Designing a minibinder for a putative dipeptidase

The target is a putative dipeptidase from Lactobacillales, possibly just one domain of it: MNREEWINRLKEVQPMLFDGLRRMVAIPSIRGKEEPDAPFGRGPKQALEEVLKIATELGFHTKNIDDKIGYAEYGENRADGAYYGVFGHVDVMPLGEGWNSPPLSLTLREGKLFGRGTLDNKGPILSNLYALYVLKENGVTFDRPVRIVFGTNEETGFGCVKHYLTKEIPPTFGWTPDCKWPVVYGERGRLKVRVSVPESMVADLYDFANCKLLHTNHRGEELGIAYHDEDFGMMQLRGETFGIEENQHYVEWTMCYPASCTKSDLLNQITAQLPEKATLEVISHWAPVLYDKSSKYVQALQQVYTDVTKSDSIPVTTTGGTYAKIIPNIIAYGPSFPGQRDIAHLPNEWIGVKDLETDTIIYGLALLALSNMKEGMK

The starting binder has 66 residues: MLKKLIEKVKSDKVRVELDEDGNLKVIVSPEIDFFKNKELFDLLLELLIAFHKATGKKTAIIREEE

Predicted complex (target, then binder):
């Protein structure tokens, strides 16, 4: 089957994909209260059950791992347990106000599919599932199984993928369709810190915040943390938050940092600059992820993207974070095209019909490229 | 007093909320630059101080992420 024939088959699956997406959008998979059999609430559990039911209807083997995460799988098991993995999620952000159509009823108008989760992430993860279905129905074989993995708490943390790794080995390679095009081979580090002082030192805290954070170019020069590298470029400071807890005044901020430095480098430099009587606390931390952009896997995925879109783009990095922070050996791969407005967490969320079709084509051809990967083809 | 401060700070770019534990959150649109809007920042800080003194509860000024 030639490339145009594959593209036609991937276009033909779109009505099935729309019906699957309709079923998934109808489920308000918003993080709820923990229950013994619903670790992230009833909504995310219901969405996991429904997507696994869809996968079973499509003829996949499925697994539900403790109501936290599950997968659809195609192919023969290997003795070494190796597999390719696509990691997405079925939980969604709260609905909010100001919807022009019912947020849980998939609505087509003016070439756009409206509904909570259509872009983040029910649409994209289903496009991967249905792309794999097309390959399966046409007799494509892989030298290891392929999994489409469905998380349930991406929007509220990475607990489900951490749990996954307590039960399953990492994939050999794969992607998460929860970012942008072209191939995203790197994700910046993110370090959020809090500097606190007693009330007697509040003037010194705000002088520190003004001189080191607010009245700066936000590259970290004033803190001695203006790190740089070829892949990520310059340090970025953002997200300044001020508050009072238990009579302590504080400032918090986030460092989106390059691979040329470590958390320890940043903390050491900040500590040297603290106001008198200040304390420094790490609020959250995600290390940088940097994949070899010249690897055969990254090159193949980028080639699929450029061939389909007729672009001359090259792999990029992001300040965002995806499941690639937790799951080894995956990169971010779509679904958002350059120039698209970020609407994923807003009322009136949508994905273009043409964009979802193009995403499905790229994911299907990328899976086909994996089917041609052999031991020793590196 | 607190009501008057809350009314002064509210706008289409500034929300004032309480969480389930009664802690104060002042949520500010990402385009607000506190250095260029020092009067607003001082007013927000006055609210945080007054609320914390009156209730003992936590307070925060939070910038929405883009």
């Amino acid at each position: 089957m030639n490339r145009e024939e594959w593209i036609n088959r991937l276009k033909e699956v779109q009505p099935m994909l729309f019906d699957g997406l309709r079923r998934m959008v109808a489920i308000p998979s918003i993080r709820g209260k923990e229950e013994p059999d619903a670790p992230f609430g009833r909504g995310p559990k219901q969405a996991l059950e429904e997507v696994l039911k869809i996968a079973t209807e499509l003829g996949f083997h499925t697994k539900n791992i403790d109501d936290k995460i599950g997968y659809a799988e195609y192919g023969e098991n290997r003795a070494d347990g190796a597999y390719y993995g696509v990691f997405g999620h079925v939980d969604v952000m709260p609905l909010g106000e100001g919807w022009n159509s019912p947020p849980l009823s998939l609505t087509l108008r003016e070439g756009k599919l409206f509904g909570r989760g259509t872009l983040d992430n029910k649409g994209p993860i289903l496009s991967n599932l249905y792309a794999l279905y097309v390959l399966k129905e046409n007799g494509v074989t892989f030298d290891r199984p392929v999994r489409i993995v469905f998380g349930t708490n991406e929007e509220t943390g990475f607990g489900c993928v951490k749990h996954y790794l307590t039960k399953e080995i990492p994939p050999t390679f794969g992607w998460t369709p929860d970012c942008k095009w072209p191939v995203v081979y790197g994700e910046r580090g993110r370090l959020k810190v809090r500097v606190s002082v007693p009330e007697s030192m509040v003037a010194d805290l705000y002088d520190f915040a003004n001189c080191k954070l607010l009245h700066t170019n936000h590259r970290g020069e004033e803190l001695g943390i203006a790190y740089h590298d070829e892949d990520f470029g310059m340090m970025q400071l953002r997200g300044e938050t001020f508050g009072i807890e238990e009579n302590q005044h504080y400032v918090e901020w986030t460092m989106c940092y390059p691979a040329s430095c470590t958390k320890s480098d940043l903390l050491n430099q900040i500590t040297a600059q603290l106001p008198e009587k200040a304390t420094l606390e790490v609020i959250s931390h995600w290390a940088p992820v940097l994949y070899d952009k010249s690897s055969k896997y990254v090159q193949a995925l980028q080639q699929v993207y450029t061939d389909v879109t007729k672009s001359d783009s090259i792999p990029v990095t992001t300040t965002g974070g995806t499941y690639a922070k937790i799951i080894p050996n995956i990169i971010a791969y779509g679904p958002s095209f350059p120039g698209q407005r970020d609407i994923a967490h807003l009322p009136n969320e949508w994905i273009g019909v043409k964009d979802l079709e193009t995403d499905t084509i790229i994911y299907g051809l990328a899976l086909l490229a994996l089917s041609n990967m052999k031991e020793g083809m590196k | 007093m607190l009501k008057k401060l809350i009314e002064k700070v509210k706008s289409d770019k500034v929300r004032v909320e309480l969480d389930e534990d009664g802690n104060l959150k002042v949520i500010v649109s990402p385009e607000i630059d506190f250095f260029k809007n020092k009067e607003l920042f001082d007013l927000l800080l006055e609210l945080l101080i007054a609320f914390h003194k009156a209730t003992g509860k936590k307070t925060a000024i939070i910038r929405e992420e883009e």

The site comprises a target strand around Phe242 and Ile244, the turn through Asn247, and a helix bearing Tyr206, Asn210 and Leu214, followed by His215. The binder's third strand pairs with the target strand, and its second helix lies alongside. Residues numbered up to 66 are the binder's; higher numbers are the target's. Every structure and binding effect here is computed, not measured. Each variant is built on, and compared with, the best design so far, called the incumbent.

1. Would Leu45Phe with Lys58Arg be a step backward? Yes, predicted binding worsens sharply. Leu45, in the second helix, rests against Tyr206, and phenylalanine additionally reaches Val202 and His249. Arg58 touches Glu245, as lysine does. However, His52 loses its contact with Glu245 and its hydrogen bond to the Asn247 backbone, so the larger ring may shift the helix.

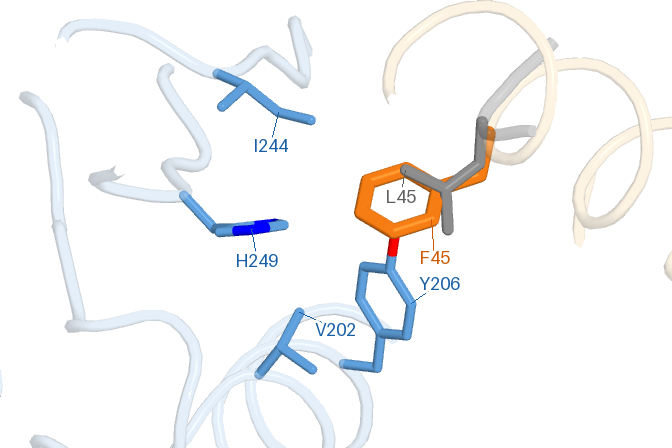
Leu45Phe beside Val202, Tyr206 and His249, with the old side chain gray, the new one orange and target residues blue. Each close-up shows one of several predicted models, with close polar atoms joined by dashes; the description keeps to bonds found in a majority of the models.

2. Does the Phe34His, Lys58Tyr, Ala60Leu variant bind better or worse than the incumbent? Much worse, by prediction, with no reliable placement on the target. In the incumbent, loop residues Phe34 and Lys58 meet Phe242 and Glu245, while strand residue Ala60 grazes Phe242, Gly243 and Tyr250. Losing a hydrophobic ring, losing a charge near glutamate, or putting leucine by Tyr250 could each matter.

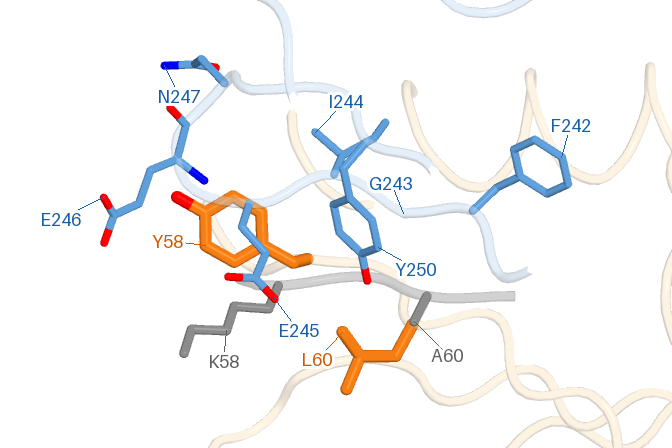
Lys58Tyr and Ala60Leu, overlaid on the earlier pose, near Phe242, Glu245 and Tyr250.

3. Do Phe35Arg, Ile49Phe and Lys57Ile sacrifice binding strength? Yes, a great deal in the model, which finds no dependable complex. Originally, loop residue Phe35 leans on His215, helical Ile49 sits against Ile244 and His249, and Lys57 only brushes Ile244. Arginine may suit His215 poorly, or Phe49 may crowd the helix face.

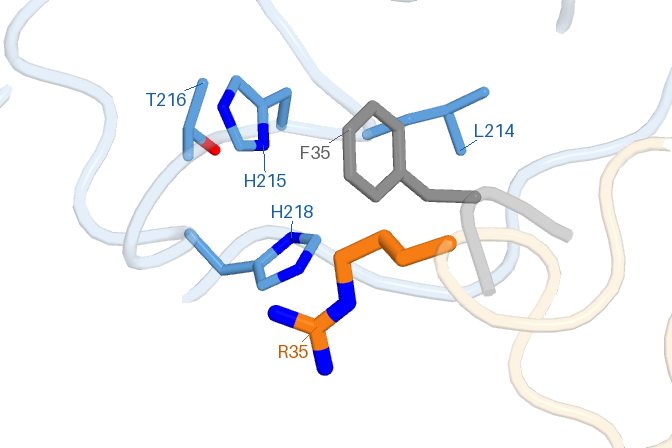
Phe35Arg, overlaid on the earlier pose, near Leu214, His215 and His218.

4. What are Phe41Met and Glu65His likely to do to binding? They likely diminish it. Helical Phe41 spans two target rings, Tyr206 and Phe242, whereas methionine keeps only Tyr206. Neither residue at 65 holds a steady contact. Phe35 gains Leu214 and Lys58 forms a salt bridge with Glu245, but these apparently fail to make up for the missing ring.

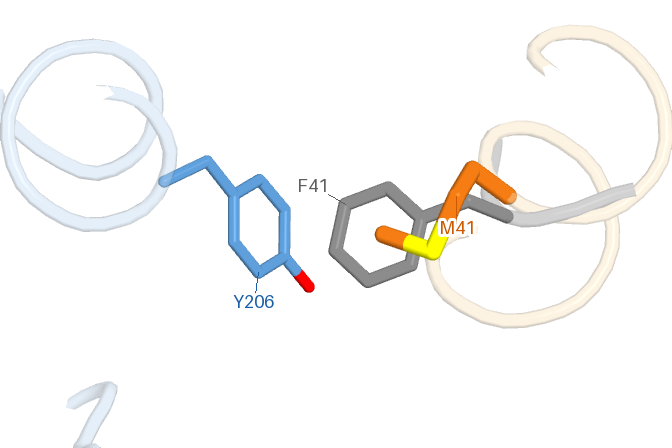
Phe41Met beside Tyr206, with the old binder overlaid on the new pose.

5. Would the Leu48Val, His52Tyr, Ile62Thr variant bind more weakly or more strongly? More weakly, the prediction says. Shortening helical Leu48 leaves it scarcely reaching Ile244, a plausible cost. Tyr52 preserves histidine's contact with Ile244 and hydrogen bonds to Asn247, but drops Glu245 and Glu246. On the strand, Thr62 turns a faint touch on Thr241 into a hydrogen bond, and Glu65 gains Arg238, without rescuing the variant.

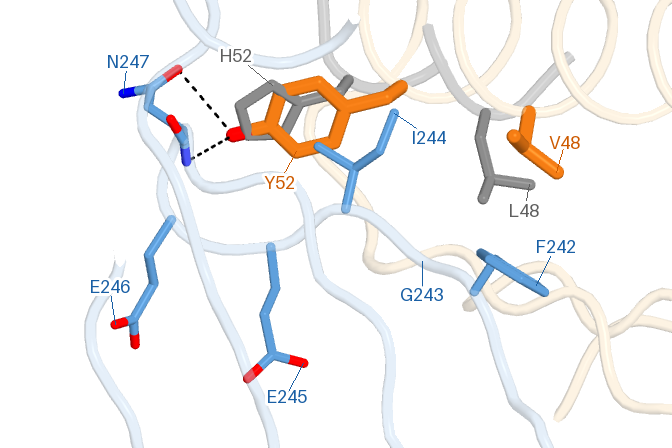
His52Tyr and Leu48Val near Phe242, Ile244 and Asn247.

6. Would Phe35Ser, Leu45Trp and Ile62Asn set the binder back? Yes, modelled binding declines. Ser35 still meets His215, Asn62 hydrogen-bonds to Thr241, and Trp45 extends from Tyr206 to Leu205 and Phe242. Other contacts form around Leu214 and His215, but Ile49 leaves His249, and His52 loses Glu245 and the Asn247 backbone. As in variant 1, bulk at 45 may unseat the helix's far end.

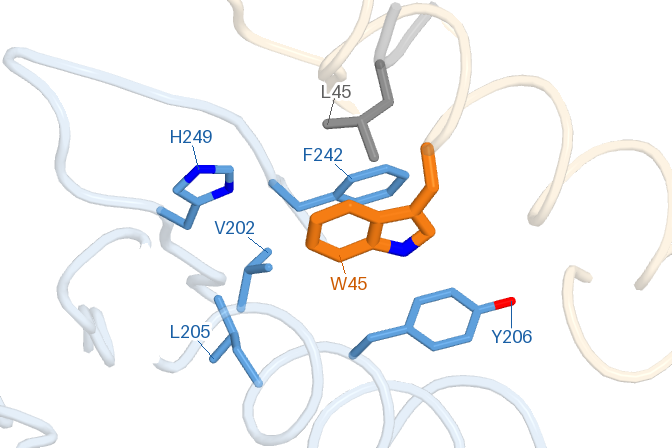
Leu45Trp among Leu205, Tyr206 and Phe242.

7. Is binding better or worse with Phe35His, Leu45Gln and Arg63Lys? It is predicted to be worse. His35 and Gln45 retain His215 and Tyr206, respectively, but offer more polar surfaces, which may pack less favorably. On the strand, Lys63 gives up arginine's faint contact with Glu240, and Phe34 also comes away from Phe242.

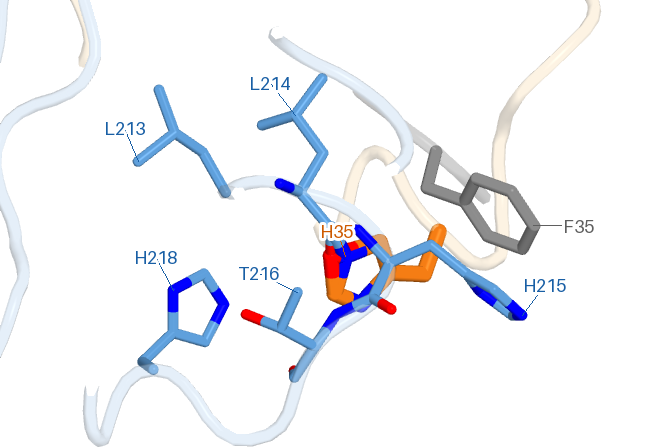
Phe35His near Leu214, His215 and His218.

8. Do Ala60Trp and Glu65Gln cost binding strength? Yes, the computed loss is large, and the binder's position becomes uncertain. Glu65 has no steady partner in the incumbent, so suspicion falls on tryptophan, whose rigid rings may not fit where alanine skims Phe242, Gly243 and Tyr250.

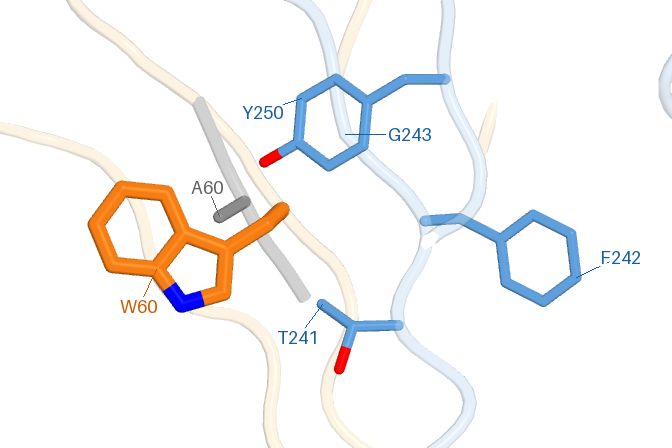
Ala60Trp near Phe242, Gly243 and Tyr250.

9. What should Phe35Tyr, Thr59Pro and Ala60Gln do to binding? They likely enhance it, and this variant becomes the incumbent. Gln60 lies against Thr241 and hydrogen-bonds to Tyr250, suggesting that a flexible side chain with a polar tip suits this spot. Tyr35 shifts from His215 to Asn210. Loop residue Pro59 only skims the target strand, giving up threonine's hydrogen bonds to Ile244, while Arg63 gains backbone pairing with Glu240. Leu48 and Glu65 gain contacts; Phe34 and His52 lose some. No single replacement can be credited.

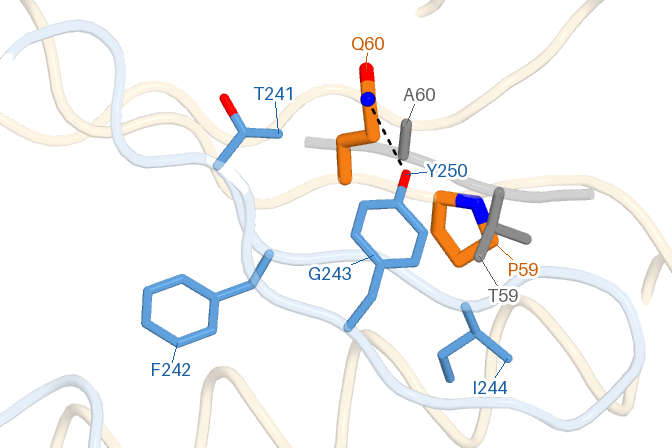
Ala60Gln and Thr59Pro near Thr241, Ile244 and Tyr250.

10. Would the Phe34Leu, Leu43Asp, Glu66Asn variant bind more weakly or more strongly? Probably neither; it is predicted to be roughly equal, and the incumbent stays. Leu34 loses phenylalanine's contact with Leu214, which therefore seems dispensable. Positions 43 and 66 have no steady target partner before or after.

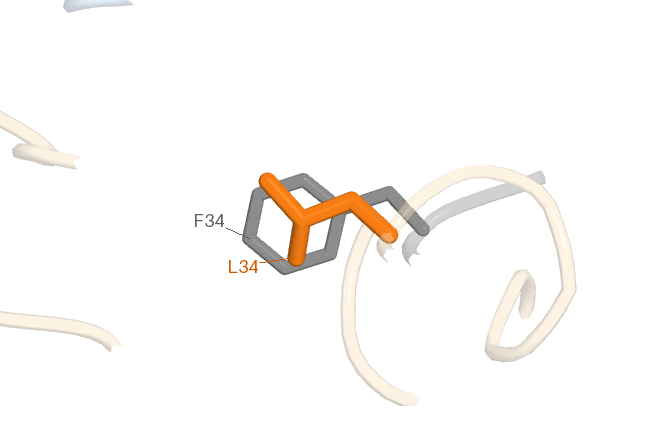
Phe34Leu, with the old binder overlaid on the new pose and no target residue close enough to draw.

11. Would Pro59His with Gln60Met be a step backward? Yes, a large one in the model, leaving no trustworthy binding arrangement. Methionine resembles glutamine in size but cannot reproduce its hydrogen bond to Tyr250, which fits the poor showing of leucine and tryptophan here. Replacing proline, which lightly touches Phe242 through Ile244, may also loosen the loop.

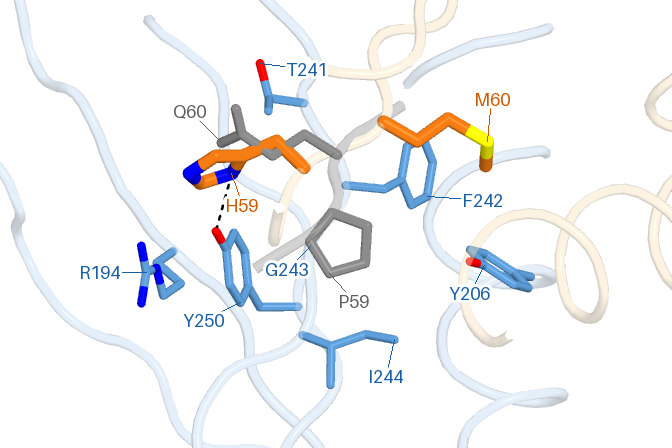
Pro59His and Gln60Met near Thr241, Ile244 and Tyr250.

12. Does the Ile61Tyr, Arg63Tyr variant bind better or worse than the incumbent? Far worse, by prediction, with its placement unresolved. In the incumbent, Ile61 and Arg63 pair backbones with Phe242 and Glu240, and Arg63 also hydrogen-bonds to His218. Two bulky rings on one face of the strand may obstruct that pairing.

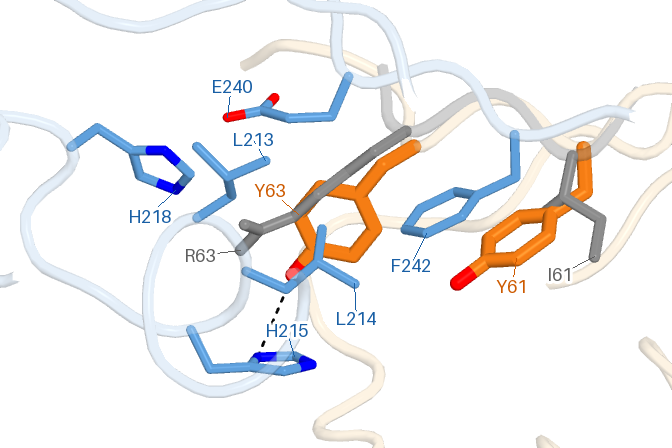
Arg63Tyr and Ile61Tyr near His218, Glu240 and Phe242.

13. Do Lys58Phe and Ile61Gln sacrifice binding strength? Yes, heavily in the model, and no convincing complex emerges. Phenylalanine removes the positive charge beside Glu245. Glutamine replaces a branched, strand-favoring residue where the backbone pairs with Phe242. Either could be responsible.

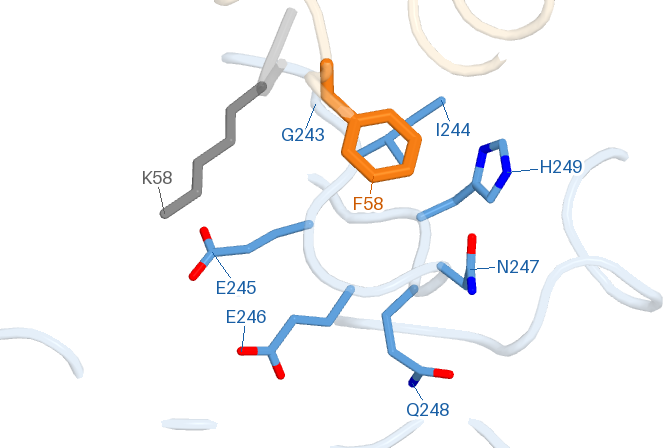
Lys58Phe, overlaid on the earlier pose, near Ile244, Glu245 and Asn247.

14. What are Lys38Arg and His52Tyr likely to do to binding? They likely strengthen it, making this the new incumbent. Helical Lys38 has no steady partner, whereas arginine's broad tip hydrogen-bonds to Tyr206 and Asn210. His52 touches only Ile244 by this stage; tyrosine also rests against Asn247 and hydrogen-bonds to its side chain and backbone. Phe34 regains Phe242. Tyr52 also appears in variant 5, so its companions or surroundings presumably explain that loss.

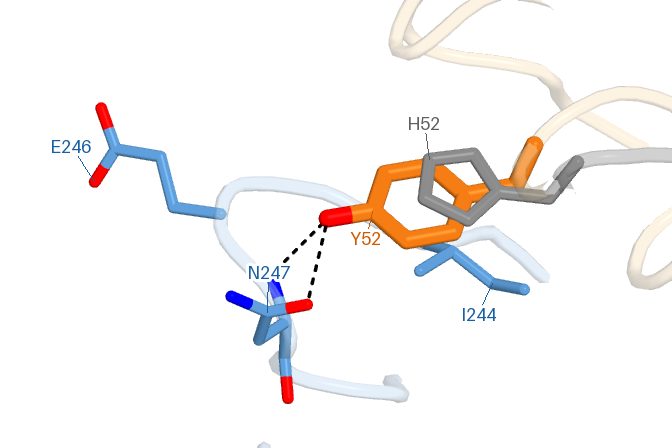
His52Tyr beside Ile244, Glu246 and Asn247.

15. Would the Lys3Glu, Phe51Tyr, Arg63Leu variant bind more weakly or more strongly? Predicted binding is about equal, so the incumbent stands. Helical positions 3 and 51 make no steady target contact either way. Leu63 loses the salt bridge to Glu240 but keeps the packing and backbone bond, suggesting that pairing matters more than charge. Glu65 gains Gly239, while Phe34 and Tyr35 let go of Phe242 and Asn210.

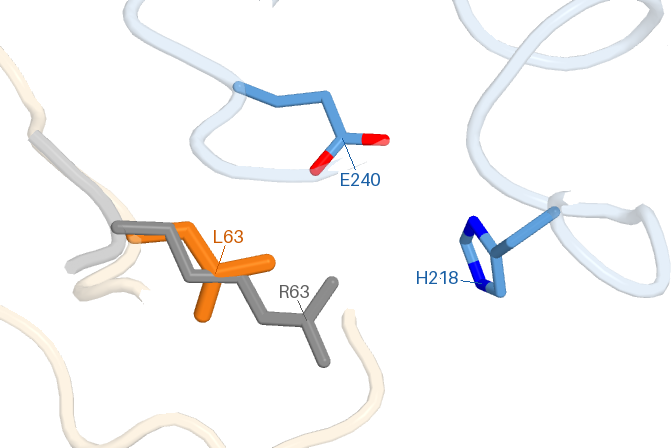
Arg63Leu beside His218 and Glu240.

The best design overall is variant 14, carrying Phe35Tyr, Lys38Arg, His52Tyr, Thr59Pro and Ala60Gln: MLKKLIEKVKSDKVRVELDEDGNLKVIVSPEIDFYKNRELFDLLLELLIAFYKATGKKPQIIREEE

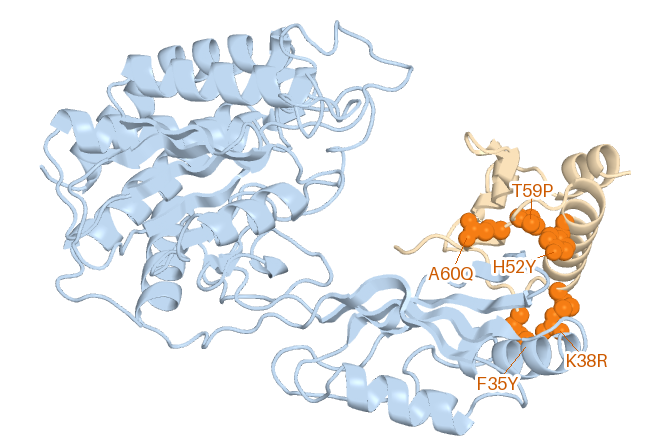
The final complex, with the target pale blue, the binder pale orange and side chains that differ from the start as orange spheres.

This design is predicted to bind better than the start, with a confidently modelled interface. Because replacements always come in groups, preferences at individual positions remain inferences.

The predictions favor a binder strand that pairs with the target's: in the final model, Pro59, Ile61 and Arg63 bond backbone to backbone with Ile244, Phe242 and Glu240. Beside it, they favor a hydrophobic helix face, with aromatic Phe41 across Tyr206 and Phe242, medium-sized Leu45 on Tyr206, and Leu48 long enough to reach Ile244. Around this core, they favor hydrogen-bonding side chains: Gln60 for Tyr250, Arg38 for Tyr206 and Asn210, Tyr52 for Asn247, and Tyr35 by Asn210 and His215.

Position 34 appears to tolerate leucine, as does 63. The predictions discourage large rings or glutamine at 45, bulky hydrophobic residues at 60, shortening Leu48, and replacing Phe41, Lys58 or Ile61 with the residues tried.